Substitution by substitution: an antibody against a DUF4303 protein

An isoleucine closes the chain of our target, a DUF4303 domain-containing protein from Erysipelothrix. It sits at the tip of a short, greasy tail, beside helices that mix hydrophobic side chains with acidic and basic ones. The binder is an antibody Fv. Every structure and outcome here comes from computational prediction, judged at the interface, and none is measured.

The target: MVVSKRTAIANIKKETGLFLEENMKHFIIDNASMEFYAMAVDVNSQNGMLSISLNTDFDFKKKLLQYRIQSQNDQYNQNDAIERLKFTTNEWHYQAFASMCPLNEDLYEHYFSQNFETYLDIITACLIEFKDTEAYDMIPKCDCFSIFCKAEEEPHNISLNRIKRIEDKMVI

The starting binder: VH: EVQLQQSGVELVRAGSSVKMSCKASGYIFKNHKINWVKQRPGQGLEWIGYNSPGEGDTAYNEKFKGKTTLTVDKSSSTAYMQLRSLTSEDSAVYFCARLEGFFYDDPRVYWGQGTTLTVSS VL: DIQMTQIPSSLSASLGDRVSISCRASQDDELYFNWYQQKPDGTIKLLIYFYDQLNSGVPSRFSGSGSGTDYSLTISNLEQEDIATYFCQQKDSLPATFGGGTKLEIK

Co-folded model of the target and the binder:
Amino acid sequence: MVVSKRTAIANIKKETGLFLEENMKHFIIDNASMEFYAMAVDVNSQNGMLSISLNTDFDFKKKLLQYRIQSQNDQYNQNDAIERLKFTTNEWHYQAFASMCPLNEDLYEHYFSQNFETYLDIITACLIEFKDTEAYDMIPKCDCFSIFCKAEEEPHNISLNRIKRIEDKMVI
Amino acid sequence: EVQLQQSGVELVRAGSSVKMSCKASGYIFKNHKINWVKQRPGQGLEWIGYNSPGEGDTAYNEKFKGKTTLTVDKSSSTAYMQLRSLTSEDSAVYFCARLEGFFYDDPRVYWGQGTTLTVSS
Amino acid sequence: DIQMTQIPSSLSASLGDRVSISCRASQDDELYFNWYQQKPDGTIKLLIYFYDQLNSGVPSRFSGSGSGTDYSLTISNLEQEDIATYFCQQKDSLPATFGGGTKLEIK
């Protein structure tokens, strides 16, 4: 490979940062009257593609009501089922409204296809840095606002554990 | 230029308390954690914990949780570490430090010069 | 807590020598290992991060390697300025922990 792993990581950081800032500024300008409880970045393990999603409490409660009406049992009265639905990004109102690959296909395949957890860690670190940007401050957030990086079909507790683990590595 | 300026040498009696400072400059203080590290003479380094000035939270190594209190003053861009119930085991150099960048991508660690604490019986 | 066993505790070598310092973690796995240099005046500098990545401004004669629980720092072509104490560090879990240090002296 002509590009080193160090350079590939630097490129991921740069491209992901620009992607998050630019798309979030644009999205929030159009949606400033909303109040969001979560922002997620879904990561495709096959090609490293990033997709941004957000959701509001109003949209979540609407979705929950729909599932309760459709269900013939009380499963969506249980806290764990409610929590799973709340953080299933495929059910969100503003799902995958922007997507990009921060690293070209050949470099992703070479460095990260067999080391996907490291890729998730890098993207999670980018999200933590994004919290220091004006674009992040612009998001109308509820008190319990959550931001996380998520592999496809990953349980939410794994995503939460990752962001805490990465935040802990931002010590010296 | 990022700088962490620590308070001077401390000589204190066993059983008392001490509060040392770490004044930050050259960056936006509220945006970054300040870490604290202990180094006893001829010994390795021990991570104590961090202040998070913007979020107002702290984290502690469990070993130091009853010994230390970490605080910040945002108006003066200063982080503080208080040590209580001092013993000779607390005699050490204490550093504050700030990480910049990713742990995967060319991180920068900015260290204060250290504060030497000597606890006399 | 992850215990870091660093060997040797002191090392004496000649200019131009190749030296290695070993660090063993008490738990298998992750690669969040750093190496620090502390000069005699007390200043501390990050040399190696993520077990084998050379930090900017660090001479290429420094290198890191390892896997699992066993990691090493190698200094090739030892120079006078390399007189220092060297520490390994893990950040796989809190609390971050350091090795006991290796004091390097020139004969």

Numbering runs sequentially along each chain. Binder residues carry HC or LC, for heavy or light chain, and unlabelled residues belong to the target. Each mutant is built on the best design so far, the parent, and compared with it.

The first mutant pairs HC Y104V, in CDR-H3, with LC N55W, in CDR-L2. The starting binder has no reliable pose, so neither original residue has known partners. The pair leaves the predicted hold on the target looser than the parent's. The mutant finds no dependable pose either, so there are no contacts to explain the loss, and both substitutions are dropped.

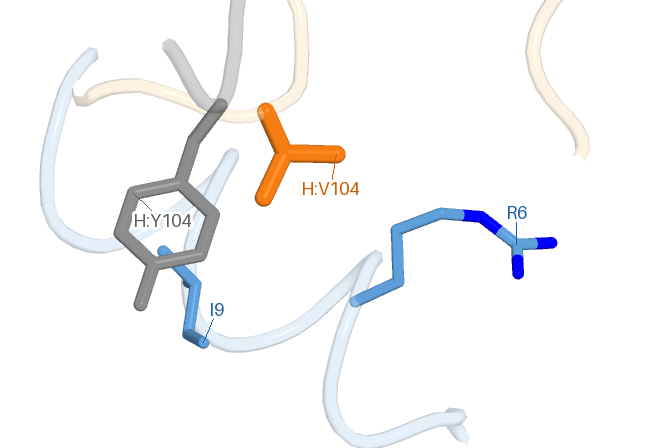
HC Y104V near R6 and I9, with the old binder overlaid on the new pose, the old side chain gray, the new one orange and target residues blue. Only one of the repeated predictions is pictured each time, with dashes for its possible hydrogen bonds; only those that persist from model to model count as bonds in the text.

HC D105V removes a negative charge from CDR-H3, where the aspartate has no contacts we can trust. In comparison to the parent, this mutant shows about the same predicted affinity. The valine lies against K14, but that brings no evident advantage and the parent stays.

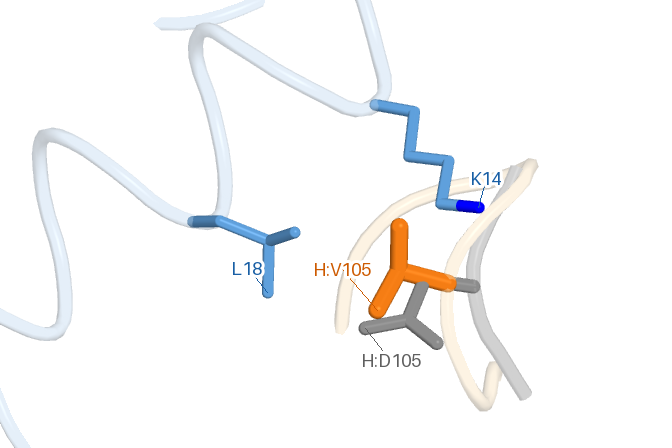
HC D105V with K14 and L18, the old binder overlaid on the new pose.

HC L99N trades a leucine at the base of CDR-H3, also without established partners, for a polar residue of similar size. With it applied, modelled binding is reduced. The binder's placement remains uncertain, leaving the cause unclear, and the leucine stays.

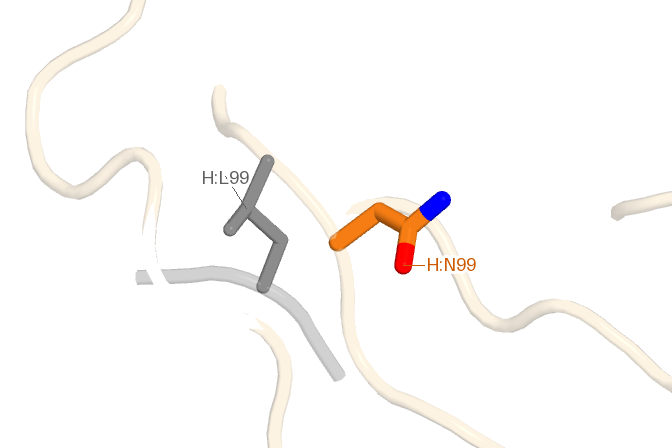
HC L99N, with no target residue close enough to draw.

HC L99P replaces the same leucine with proline, which restricts the backbone. With this substitution, the predicted hold loosens. Again no trustworthy pose emerges to show why, and the mutant is set aside.

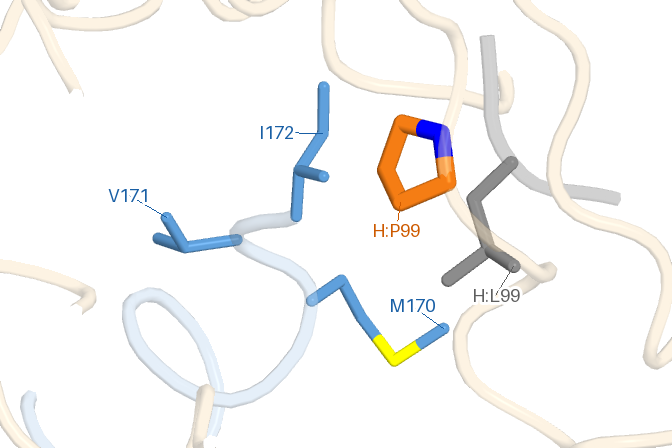
HC L99P with M170, V171 and I172, the old binder overlaid on the new pose.

HC F29K puts a long, positive side chain into CDR-H1, in place of a phenylalanine with no assignable contacts. Should it be adopted, the target is expected to be held more tightly. The binder now has a credible pose, with the lysine resting against D132. A positive charge plausibly suits this acidic stretch of helix, although the model shows packing and no salt bridge. This mutant becomes the parent.

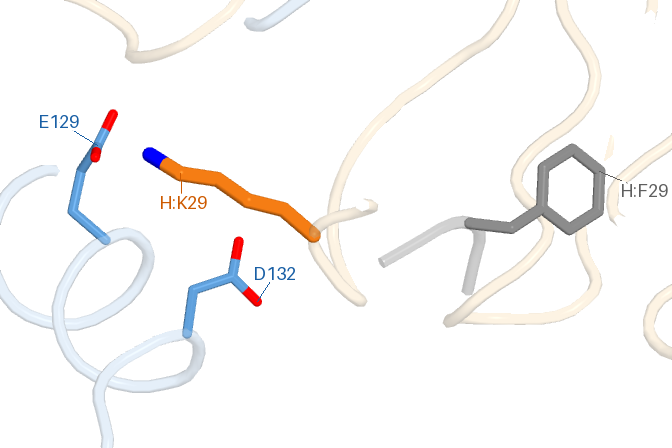
HC F29K with E129 and D132, the old binder overlaid on the new pose.

HC N35V and HC G101R come together. The asparagine, in CDR-H1, packs against the terminal I172, while the glycine, in CDR-H3, only grazes E129. When the pair is introduced, predicted binding declines. The pose becomes uncertain again. Arginine may be too large for the glycine's place, or the asparagine may be missed, but this mutant cannot separate the two. Neither is kept.

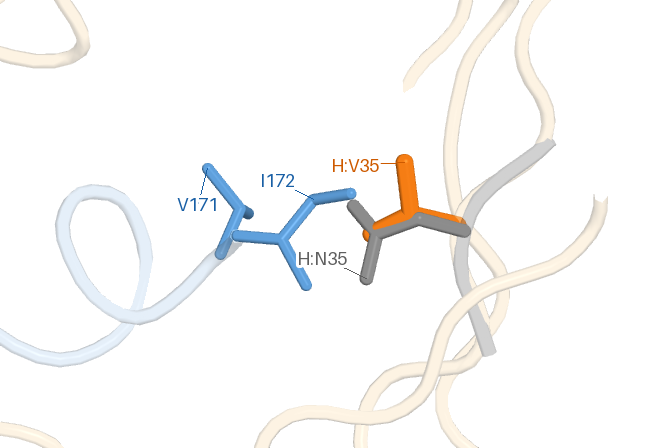
HC N35V with V171 and I172, the mutant overlaid on the parent's pose.

The next mutant combines HC N31T with another try at HC L99N. In CDR-H1, HC N31 hydrogen bonds to the backbone of I128, packs on D132 and bonds to it through its own backbone. HC L99 leans on I172. The pair leaves the predicted hold tighter than the parent's.

The threonine gives up the I128 bond but keeps the D132 contacts and adds a side-chain hydrogen bond there. HC N99 still touches I172 and now bonds to the backbone of M170, while HC D105 gains a salt bridge with K13. Both new residues seem to find good polar partners, so neither gets sole credit, and both are carried forward. HC L99N fared worse alone in the starting binder, which suggests that its value depends on its surroundings.

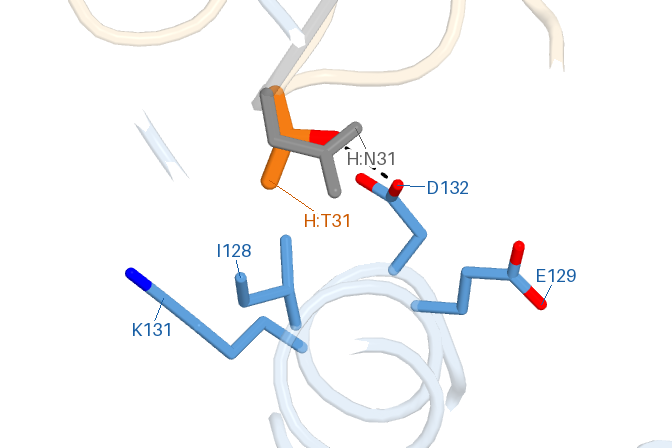
HC N31T with I128, E129, K131 and D132.

LC K91R and LC L94E both alter CDR-L3. The lysine packs on I172 and hydrogen bonds to its backbone, and the leucine lies against D168. In comparison to the parent, the mutant shows a large loss of predicted affinity. No reliable pose survives. Glutamate beside D168 could be repelled, and arginine's broader tip might fit the chain end poorly. Either could be responsible, and both are discarded.

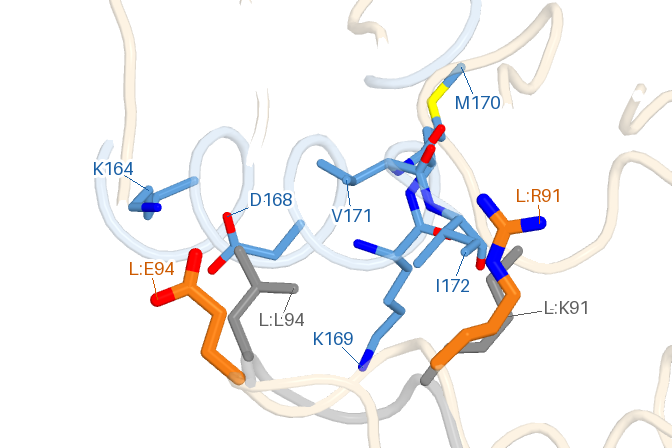
LC K91R and LC L94E with D168, K169, V171 and I172, the mutant overlaid on the parent's pose.

HC P107W arrives with LC Y32F. The proline, in CDR-H3, has no lasting contact with the target, and the tyrosine, in CDR-L1, packs on K169. With both applied, modelled binding is enhanced. The tryptophan spreads across M170, V171 and I172, while the phenylalanine keeps the K169 contact without a hydroxyl. Covering the hydrophobic tail with a broad ring is a likely source of the gain, though neither substitution is tested alone. Both join the parent.

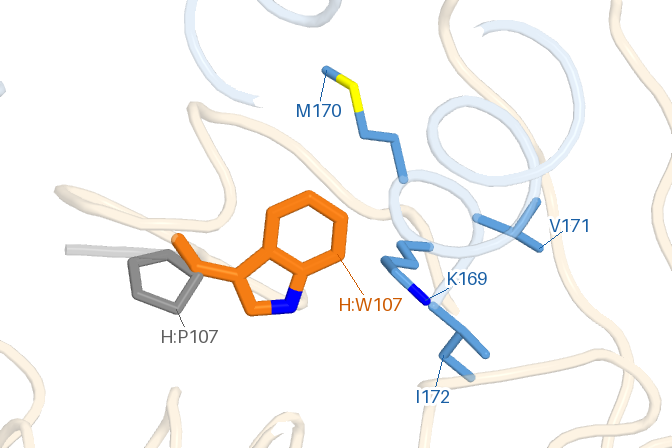
HC P107W with K169, M170, V171 and I172.

LC L94I moves the branch point of a leucine that now touches both D168 and V171. With this substitution, the predicted hold loosens sharply. Isoleucine keeps D168 but loses V171, which picks up a contact with the framework residue HC W47. Since the two isomers are about equally greasy, shape seems to be what matters. Leucine stays.

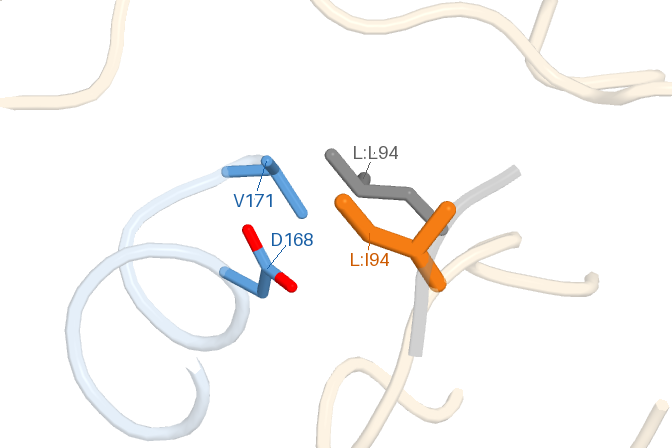
LC L94I with D168 and V171.

LC F32M and LC L94G replace the ring on K169 and the same leucine on D168 and V171. Should they be adopted, the target is expected to be held far more weakly. Neither new residue keeps a steady contact. HC N35 also loses its bond to the V171 backbone, and HC F103 loses I166. New packing elsewhere, including HC F102 on M170, apparently cannot make up for the lost support around the tail. The pair is dropped.

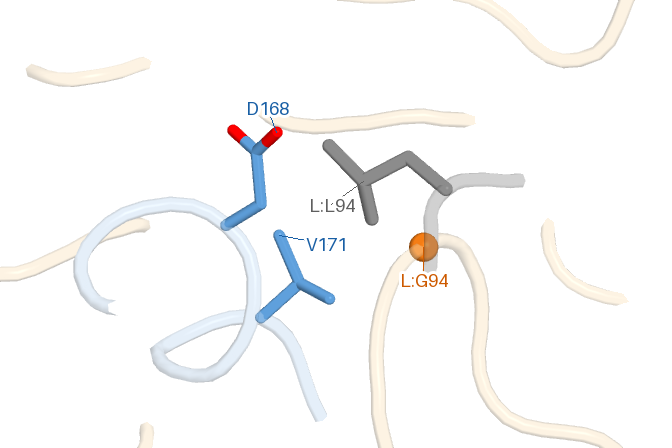
LC L94G with D168 and V171.

HC D105V returns, in a parent where the aspartate forms a salt bridge with R6. When it is introduced, predicted binding holds roughly steady. The valine packs on I9 and A10, and HC D106 gains a salt bridge with K13, but HC N35 loses touch with V171. The gains and losses seem to cancel, and the parent is retained.

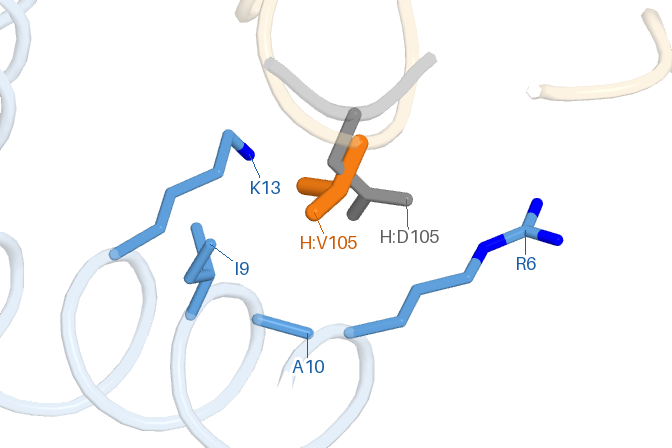
HC D105V with R6, I9, A10 and K13.

LC E30Y removes a CDR-L1 glutamate that sits close to the like-charged D121. It leaves the predicted hold much looser than the parent's. The tyrosine finds no stable partner, HC N99 loses V171, and LC Q53 gains a contact with R6. These changes hardly explain so large a drop, though the glutamate's charge may suit the nearby R165 and K169. The glutamate stays.

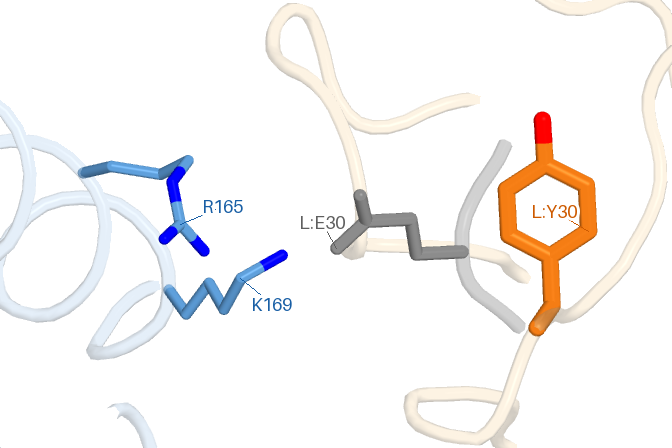
LC E30Y with R165 and K169.

LC L94F tries an aromatic ring in place of the leucine on D168 and V171. In comparison to the parent, this mutant shows a steep loss of predicted affinity. The ring touches only D168, and the pose shifts. HC Y50 gains a hydrogen bond to D168, but HC N35 loses its bond to V171, CDR-H3 loses packing on E129 and I166, and HC E55 ends up near the like-charged E167. Like isoleucine and glycine, phenylalanine misses V171, suggesting that leucine's fit helps seat the tail. It is not kept.

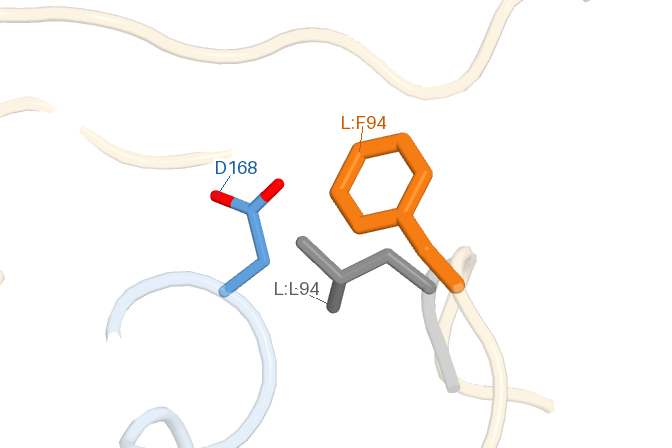
LC L94F with D168, the old binder overlaid on the new pose.

HC F103P replaces a CDR-H3 phenylalanine that packs on A125, I166 and M170. With it applied, modelled binding is enhanced. Proline gives up I166 but keeps the other two. Next door, the backbone of HC F102 now hydrogen bonds to E129, while HC D106 forms a salt bridge with K13 and HC K30 moves its packing from D132 to Y136. Proline may hold the loop in a shape that serves its neighbours. This mutant becomes the parent.

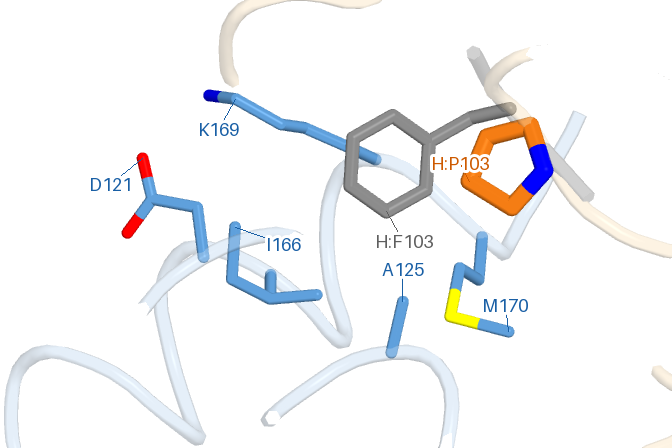
HC F103P with A125, I166 and M170.

HC E55Y is paired with HC G101E. The glutamate, in CDR-H2, forms a salt bridge with K131, and the glycine lightly brushes E129 and M170. With the pair, the predicted hold loosens drastically. The pose is no longer dependable. Tyrosine cannot make that salt bridge, and the new glutamate could crowd the loop or repel E129. The blame cannot be divided, and neither is kept.

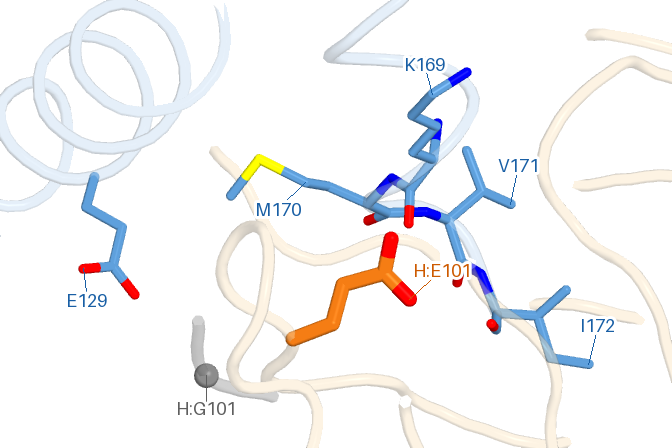
HC G101E with E129 and M170, the mutant overlaid on the parent's pose.

The best design carries HC F29K, N31T, L99N, F103P and P107W, together with LC Y32F. Its predicted binding is far better than the starting binder's, and its modelled interface is confident.

Its sequence: VH: EVQLQQSGVELVRAGSSVKMSCKASGYIKKTHKINWVKQRPGQGLEWIGYNSPGEGDTAYNEKFKGKTTLTVDKSSSTAYMQLRSLTSEDSAVYFCARNEGFPYDDWRVYWGQGTTLTVSS VL: DIQMTQIPSSLSASLGDRVSISCRASQDDELFFNWYQQKPDGTIKLLIYFYDQLNSGVPSRFSGSGSGTDYSLTISNLEQEDIATYFCQQKDSLPATFGGGTKLEIK

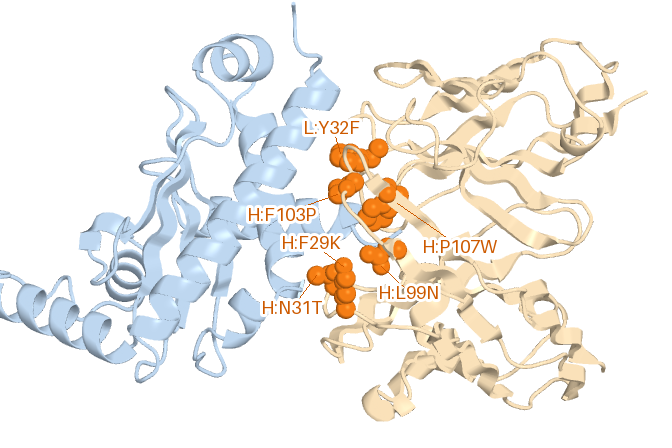
The whole final complex, with the target pale blue, the binder pale orange and side chains that differ from the start as orange spheres.

Above all, the predictions favor a close fit around the target's last few residues, D168 to I172. That means hydrophobic cover for the side chains, from HC W107, LC F32 and LC L94, and hydrogen bonds to the backbone, from HC N35, HC N99 and LC K91.

On the neighbouring helix, they favor a small hydroxyl at HC T31 for D132, with lysine at HC 29 alongside. CDR-H3 offers an aromatic ring at HC F102 and a compact, rigid HC P103 against A125. Complementary charges complete the modelled interface: HC K30 with D137, HC E55 with K131, HC D106 with K13, LC D92 with K169, and LC E30 with both R165 and K169. HC 105 accepts aspartate or valine about equally.

The predictions argue against replacing LC L94, even with its isomer, and against swapping LC E30 for tyrosine. They also discourage large charged residues at HC G101, and the loss of HC N35, HC E55 or LC K91, although those changes appear only in pairs and the evidence against each is weaker.